# Fitting a minibinder to a patchwork of charge and grease

How does a small protein grip a surface where greasy side chains sit among charged ones? Covering a leucine or methionine generally pays, but covering a neighboring arginine or glutamate strips away water that must be replaced with a suitable partner. That is the problem posed by this site on a putative pterin-4-alpha-carbinolamine dehydratase from Comamonadaceae.

Target sequence: MHKLEGAALQTQLDRLPRWHFNPERHAVERRLVFSDFNAAFGFMSRVALAAEQRNHHPEWANVYNRVEIAFTTHEAGGLSLRDIEFALWVDGVASHMGA

Starting minibinder, 94 residues: MKMTEKELEYLEIVIAELYIFLMRGFTIYSEEIDNAYDRMHDELMESAKSATKEEAAEAVLEIARELFEMRAEKDPDATEEDLQELLDYIESLL

Predicted complex (target, then binder):
Amino acid sequence: MHKLEGAALQTQLDRLPRWHFNPERHAVERRLVFSDFNAAFGFMSRVALAAEQRNHHPEWANVYNRVEIAFTTHEAGGLSLRDIEFALWVDGVASHMGA
Amino acid sequence: MKMTEKELEYLEIVIAELYIFLMRGFTIYSEEIDNAYDRMHDELMESAKSATKEEAAEAVLEIARELFEMRAEKDPDATEEDLQELLDYIESLL
């Protein structure tokens, strides 16, 4: 997958208004807050299974009901369409789960 | 008539939409599909510099068919309706 740059990058970022683009990591990042730990863990469990199927895994951390999640494509040297697709899917799951 | 720079930028957005839409209902990773997408993207963007909008639109739809066929080989639940939904969506952007 190609690293997203220039106009293509900006166009794809416009699809992810709830995500922050980190230019130093060349990654999209989102902070999620759930009702409790069970909800946060359930979200992470769904994402983990999807990550294995996609062979593409987030960089993330969890503290109680909070999840910080980031996507980038190391083999592309930065953000690619694989990250955009997965982030869009994550937005759908997060919305379904109340976050 | 040849496409303007803005039309070429839009064409690149449309082919990215193709990838995103193709992968929405199918999450099984395929390096082969990703490599084919990269090759077809690069070939499209190069050839489009000297193509009409109509020629580029037909090329994008052909790319969609080829990538969908590759996906269908790996997804036993893929249907002709799924292909038609992809083609209709891409055509709506063109």

All structures and binding effects here are computed estimates, which only experiments could confirm.

At the start, the binder's first helix lies against target Thr11, Arg15, Leu81, Ile84 and Glu85. The following loop runs past target Gln53, Arg54 and Asn55, and the second helix meets target Met1, His2, Leu81 and Arg82. Every change is made in the binder, and each variant is compared with the parent, meaning the best design so far.

## The loop and its flanking helices

What does Ile28Phe do in the binder's loop?

Prediction: The change is about neutral in the calculation, and the parent stays. Isoleucine only grazes target Gln53, and the larger ring does no more. Binder Thr27 loses its hydrogen bond to Gln53 at no apparent net cost.

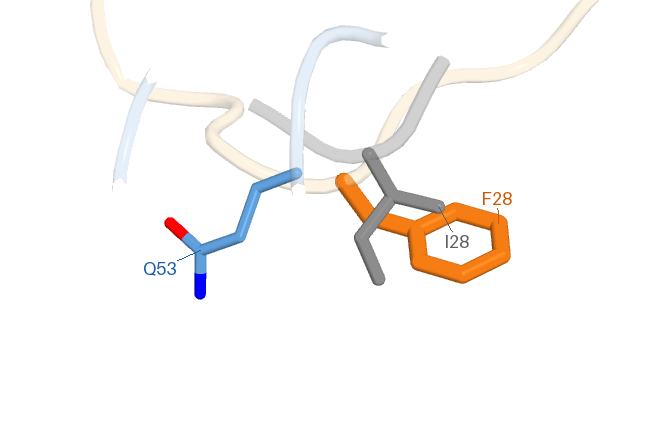
Ile28Phe beside target Gln53, with the old side chain in gray, the new one in orange and the target in blue. Throughout, dashed lines are the polar contacts of just the one model drawn; the text follows the consensus of the predictions, so the two can differ.

How does Tyr19Ile fare in the first helix?

Prediction: The variant is a poorer predicted binder and is dropped. Tyrosine rests against target Met1 and Leu81, whereas the isoleucine variant cannot be placed reliably on the target. Being hydrophobic is apparently not enough at this position.

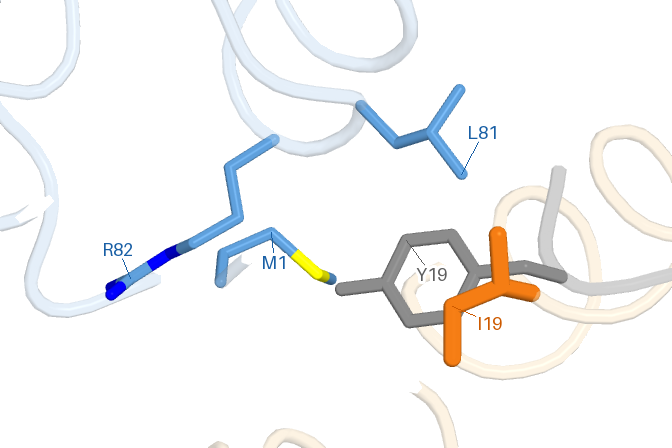
Tyr19Ile with target Met1, Leu81 and Arg82.

What about Asp42Met in the second helix?

Prediction: This change is expected to hurt, so aspartate stays. Binder Asp42 touches target His2 and hydrogen-bonds to it. Methionine is a poor hydrogen-bonding partner, which may be why the variant has no dependable bound arrangement.

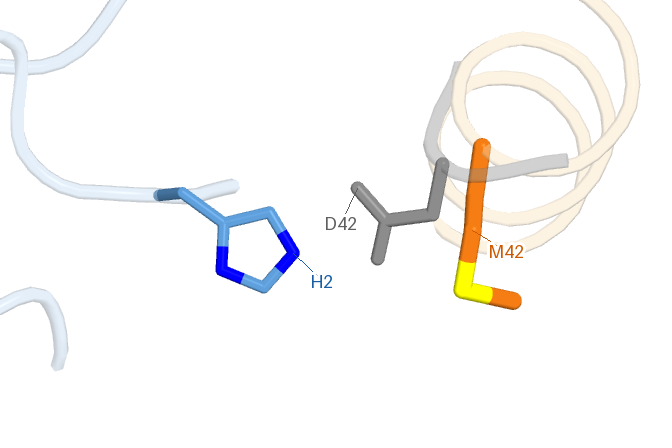
Asp42Met next to target His2.

What happens when Arg24Tyr puts a ring in the first helix?

Prediction: The calculation disfavors it, and the parent stands. Binder Arg24 has no consistent target partner, yet with tyrosine the binder's placement becomes uncertain. The contacts do not explain the loss.

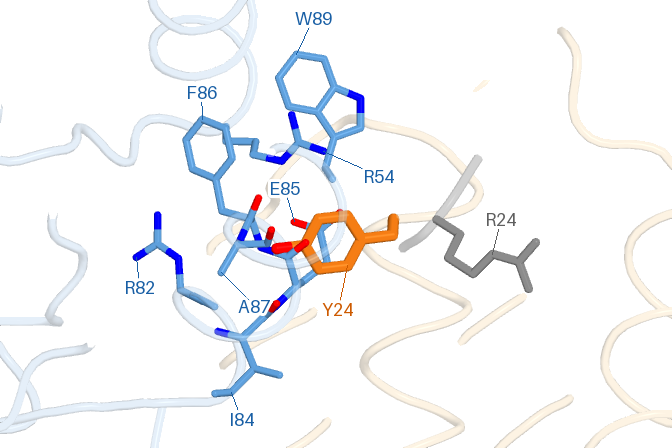
Arg24Tyr laid onto the parent's pose, with target residues including Arg54, Glu85 and Trp89.

Back in the loop, what is the effect of Thr27Pro?

Prediction: It is predicted to be beneficial, and this variant becomes the parent. Threonine's hydrogen bond to target Gln53 gives way to a proline ring lying against target Arg54, while binder Ile28 settles onto Gln53. Proline restricts the backbone, so it may hold the loop in a shape that suits this surface. The gain comes even though binder Arg24 now sits near another positive charge, target Arg15.

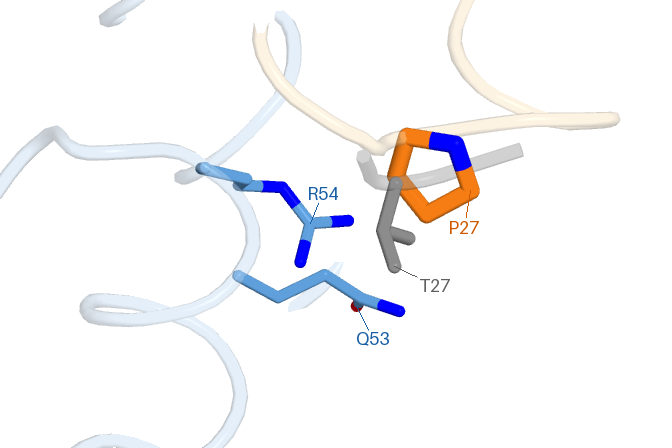
Thr27Pro with target Gln53 and Arg54.

## Around the target's N-terminus

What do Ile13His, Ala16Gln and Asp38Val do together?

Prediction: The variant is expected to be a much weaker binder and is discarded. In the parent, binder Ile13 leans on target Thr11 and binder Ala16 on target Leu81. Binder Asp38 nestles against target Met1 and His2, hydrogen-bonding to the Met1 backbone. The changes put polar groups in place of nonpolar ones and remove a hydrogen-bond acceptor. No convincing complex emerges, and the blame cannot be divided.

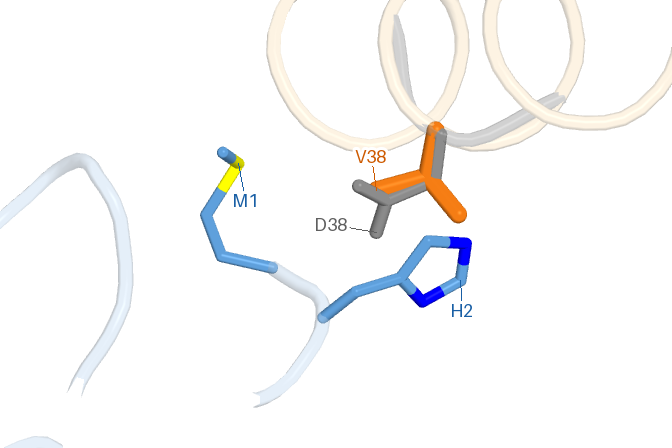
Asp38Val laid onto the parent's pose, beside target Met1 and His2.

How does His41Tyr play out in the second helix?

Prediction: It is predicted to be neutral and is not carried forward. Tyrosine lies against target His2, which the original histidine only brushes. Binder Asp38 gains a hydrogen bond to His2, but binder Asp42 loses its packing there, so contact seems merely to be redistributed.

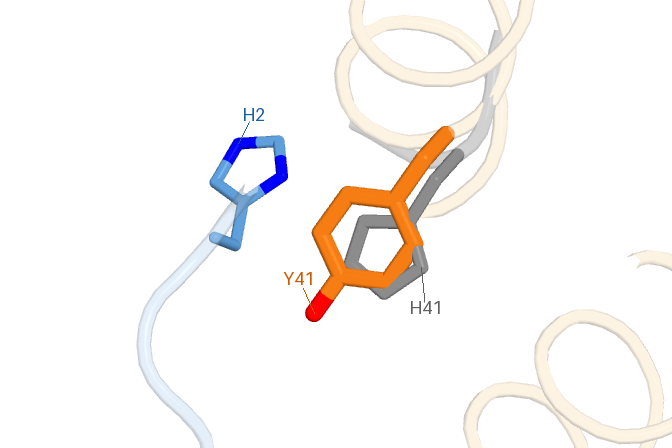
His41Tyr beside target His2.

What comes of combining Asp34Ala, Tyr37Gln and Asp38Arg along the same helix?

Prediction: The set is strongly disfavored by the calculation, and the parent stays. All three original residues touch target Met1. Binder Asp34 also forms a salt bridge with target Arg82, binder Tyr37 covers target Leu81, and binder Asp38 hydrogen-bonds to the Met1 backbone. The variant has no trustworthy placement, plausibly because it sheds both aromatic surface and negative charge while adding a positive group.

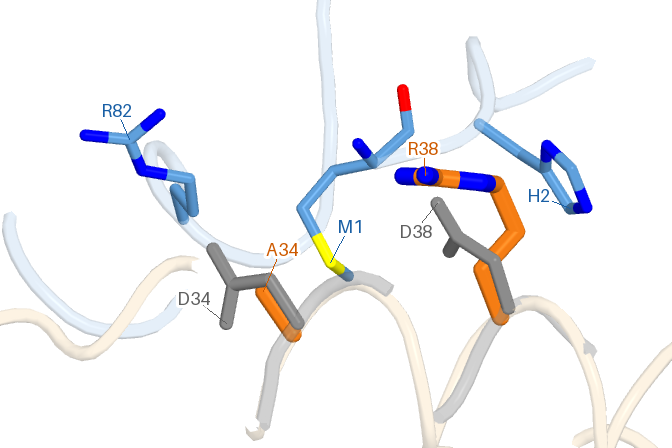
Asp38Arg and Asp34Ala laid onto the parent's pose, with target Met1, His2 and Arg82.

What does Asp34Ala do alone?

Prediction: It gives a poorer predicted binder and is not kept. Alanine cannot form the salt bridge to target Arg82 and scarcely reaches target Met1. The penalty is smaller than for the triple change, suggesting that Tyr37Gln, Asp38Arg or both add to the damage there.

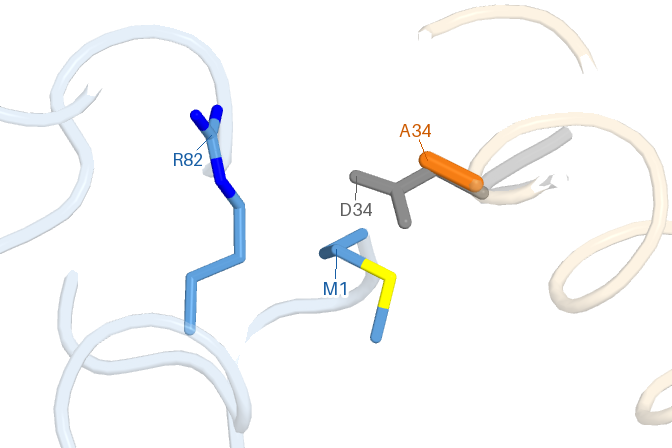
Asp34Ala with target Met1 and Arg82.

## Along the first helix

How do Ala16Ser, Arg24Gln and Ala51Gly fare as a group?

Prediction: Together they are expected to help, and all three enter the new parent. Binder Ser16 keeps alanine's contact with target Leu81 and adds hydrogen bonds to target Gln12 and Arg15. At binder position 24, an arginine close to target Arg15 becomes a neutral glutamine that rests on target Glu85 and hydrogen-bonds to its backbone. Binder Glu17 and Ile20 also gain packing against target Arg15 and Leu88, respectively.

Binder position 51, in a loop, has no lasting target contact before or after. New hydrogen bonds and relief of charge repulsion are plausible reasons for the gain, but no single change can take the credit.

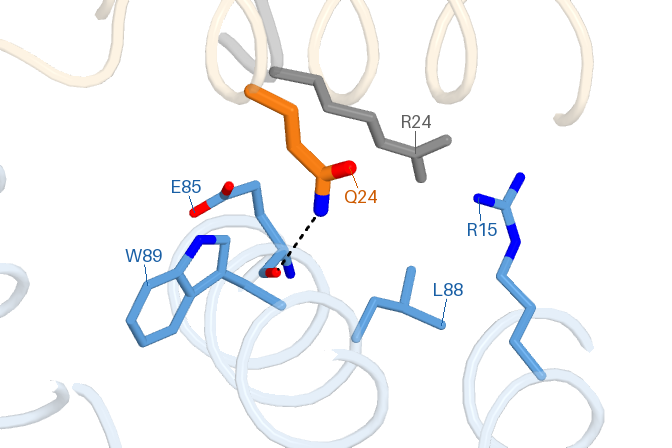
Arg24Gln among target Arg15, Glu85, Leu88 and Trp89.

What does Tyr19Val do to this parent?

Prediction: The variant is expected to be a weaker binder and is set aside. Valine keeps tyrosine's contact with target Leu81 but not with target Met1. Binder Met23 gains contact with target Leu81 and Arg82, and binder Ile20 trades target Leu88 for Ile84. Meanwhile, target Arg15 loses its hydrogen bond with binder Ser16 and its packing with binder Glu17. The gains apparently fall short of the losses.

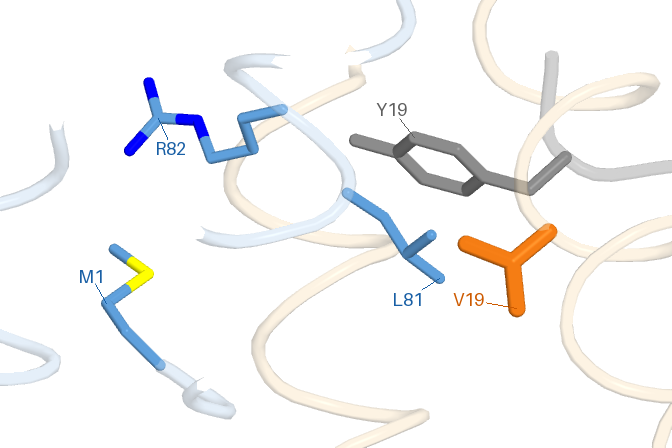
Tyr19Val with target Met1, Leu81 and Arg82.

What happens when Ile13Asn swaps a hydrocarbon side chain for an amide?

Prediction: The change is predicted to be neutral, so isoleucine stays. Asparagine still touches target Thr11 and adds a hydrogen bond to target Arg15, but binder Ser16 loses its own bond to that arginine. Binder Ile20 gains contact with Arg15 and loses target Leu81. These exchanges may simply cancel.

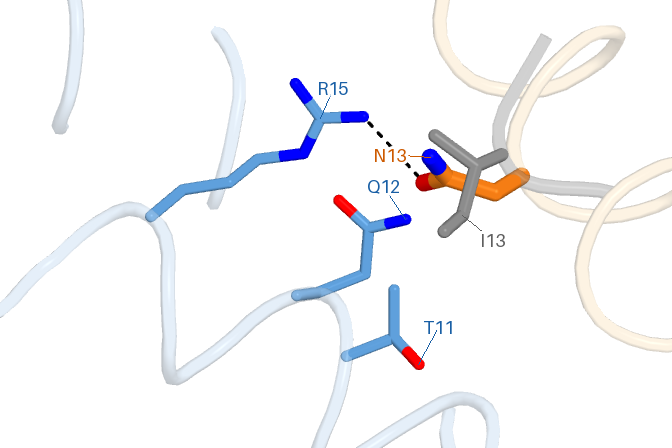
Ile13Asn near target Thr11, Gln12 and Arg15.

## Facing target Arg54, Arg82 and Glu85

How does the loop respond to Pro27Arg?

Prediction: This is a far poorer predicted binder, and proline is retained. Arginine gives up proline's contact with target Arg54 and only skims target Gln53. Binder Ile28 also comes away from Gln53, and target Arg15 loses its bond with binder Ser16 and its packing with binder Glu17. A looser loop and a positive charge near Arg54 could both contribute.

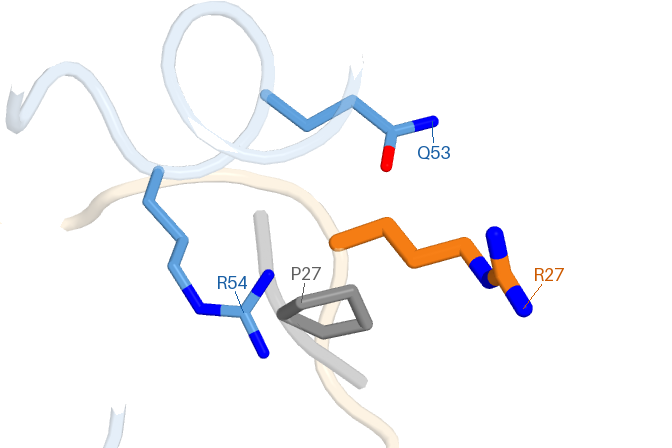
Pro27Arg with target Gln53 and Arg54.

What is the effect of shortening a polar side chain with Gln24Ser?

Prediction: It is predicted to be deleterious, and glutamine stays. Serine hardly meets target Glu85 and seems too short to reproduce glutamine's hydrogen bond to that backbone. Farther along the helix, binder Ser16 loses its bonds to target Gln12 and Arg15, and binder Glu17 no longer lies snugly against Arg15.

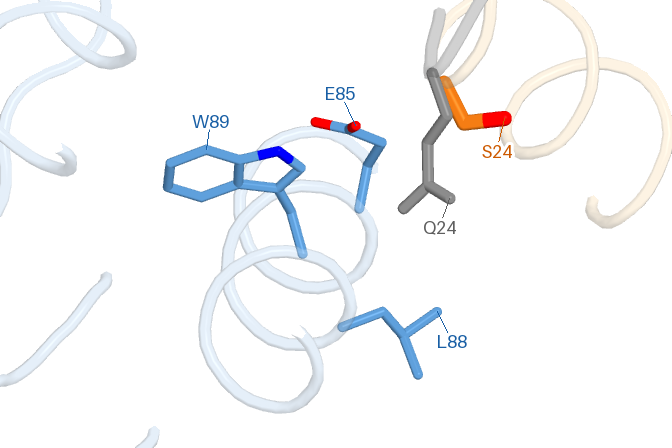
Gln24Ser near target Glu85, Leu88 and Trp89.

What about Asp34Tyr in the second helix?

Prediction: The change is expected to hurt badly and is rejected. Tyrosine lies against target Met1 and Arg82 but cannot replace the salt bridge. The whole binder shifts: its Ile13 leaves target Thr11 for Ala7 and Ala8, its Glu9 meets Ala7, and its Ser16 loses the bonds to target Gln12 and Arg15. Since alanine also fares poorly here, the negative charge probably matters, with tyrosine's bulk perhaps adding to the cost.

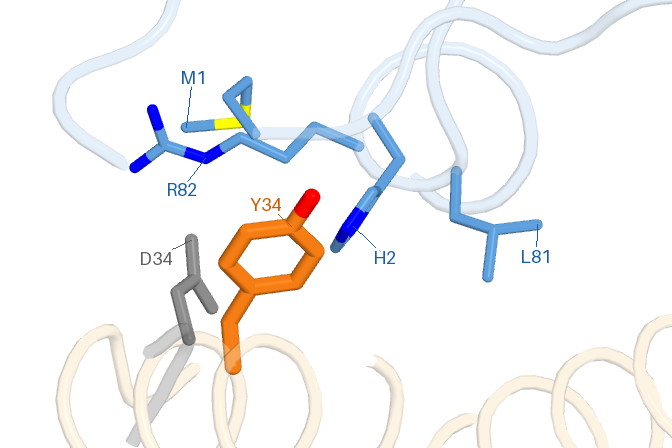
Asp34Tyr among target Met1, His2, Leu81 and Arg82.

What results from Gln24Leu, Asp34Leu and Asp38Glu together?

Prediction: The calculation strongly disfavors the combination, leaving the parent in place. Leucine side chains can supply neither binder Gln24's hydrogen bond to target Glu85 nor binder Asp34's salt bridge to target Arg82. Glutamate keeps the charge at binder position 38 but lengthens a side chain that fits against target Met1 and His2. With no reliable model of this complex, any of these could be responsible.

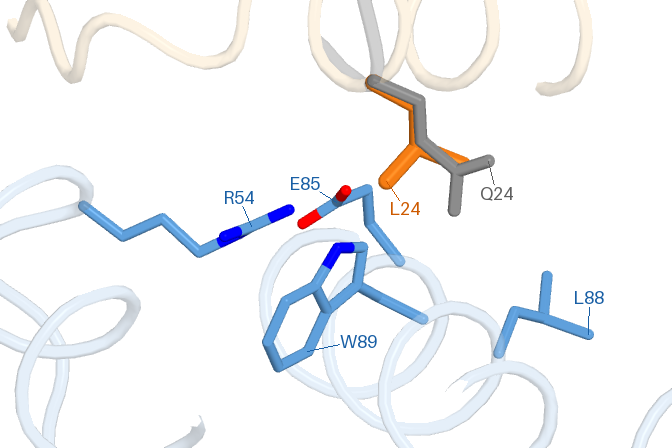
Gln24Leu laid onto the parent's pose, with target Arg54, Glu85, Leu88 and Trp89.

How does Pro27Tyr fare in the loop?

Prediction: The variant is expected to be a weaker binder, so proline stays. Tyrosine loses the contact with target Arg54 and only glances off target Gln53. Packing also disappears between binder Glu17, Met23 and Ile28 and target Arg15, Glu85 and Gln53, respectively. Threonine, arginine and tyrosine all trail proline, which supports the idea that backbone shape matters here.

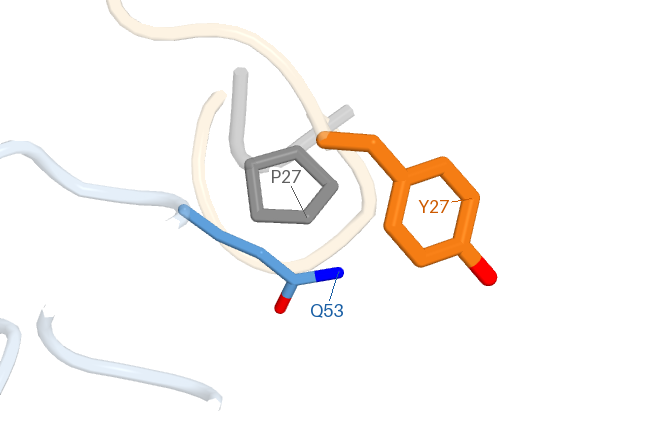
Pro27Tyr beside target Gln53, with the parent laid onto the variant's pose.

## The patch at target Met1 and Leu81

What does Tyr37Lys do in the second helix?

Prediction: It is predicted to be highly deleterious and is not kept. The ring of binder Tyr37 spans target Met1 and Leu81, and with lysine the binder finds no well-defined position. A flexible, charged side chain is probably a poor cover for these nonpolar residues.

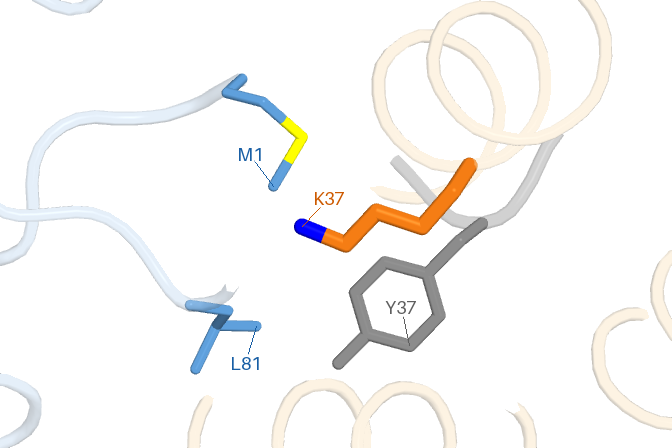
Tyr37Lys with target Met1 and Leu81.

What does Tyr19Gly do in the first helix?

Prediction: The variant is a far better predicted binder and becomes the parent. Glycine gives up tyrosine's contact with target Met1 and only grazes target Leu81, but its neighbors find new partners. Binder Met23 reaches Met1, binder Ile20 meets target Ile84, and binder Ile13 meets target Ala7. In return, binder Ser16 loses its contact with Leu81 and its bond to target Arg15, while binder Glu17 loses packing against Arg15.

Removing the side chain may let the helix seat itself better, whereas isoleucine and valine lose the ring but keep branched bulk beside the backbone. That remains an inference: valine shares some of these gains and losses with the opposite outcome, so contacts alone do not explain the difference.

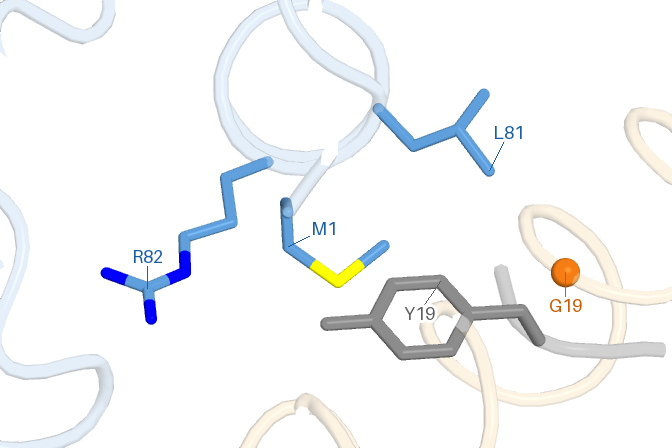
Tyr19Gly with target Met1, Leu81 and Arg82.

## The interface as a whole

The best design carries Ala16Ser, Tyr19Gly, Arg24Gln, Thr27Pro and Ala51Gly, and is a far better predicted binder than the start, with a confidently modelled interface.

Final sequence: MKMTEKELEYLEIVISELGIFLMQGFPIYSEEIDNAYDRMHDELMESAKSGTKEEAAEAVLEIARELFEMRAEKDPDATEEDLQELLDYIESLL

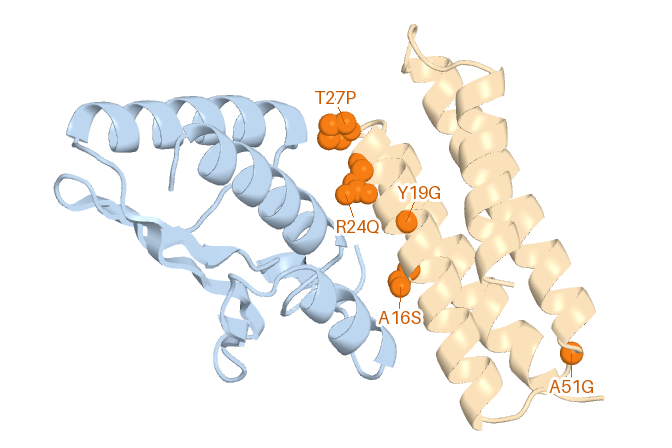
The final complex, with the target in pale blue, the binder in pale orange and side chains that differ from the start as orange spheres.

On the binder's second helix, the predictions favor acidic side chains around an aromatic one. Asp34 pairs with target Arg82, Tyr37 covers target Met1 and Leu81, Asp38 hydrogen-bonds to the backbone of target Met1 and His2, and His41 and Asp42 bond to His2. Single changes support keeping Asp34, Tyr37 and Asp42. Asp38 is altered only in combinations, and position 41 tolerates tyrosine.

On the binder's first helix, they favor glycine at 19, with Ile13, Ile20 and Met23 supplying nonpolar contact, although asparagine serves about as well at 13. Ser16 and Glu17 hydrogen-bond to target Gln12, and Glu17 forms a salt bridge with target Arg15. Glutamine is preferred to serine at 24, though its bond to target Glu85 is not among the final contacts.

In the binder's loop, they favor Pro27 against target Arg54, followed by Ile28 against target Gln53 and Tyr29 making a backbone hydrogen bond to it. Binder Glu17, Ile20, Met23 and Tyr29 are never varied, so their value rests on the modelled structure alone.

The predictions argue against isoleucine or valine at binder position 19, tyrosine at 24, arginine or tyrosine at 27, lysine at 37, and loss of the acid at 34 or 42. Overall, they favor a binder that gives the target's polar groups matching partners and covers its greasy patch without excess bulk.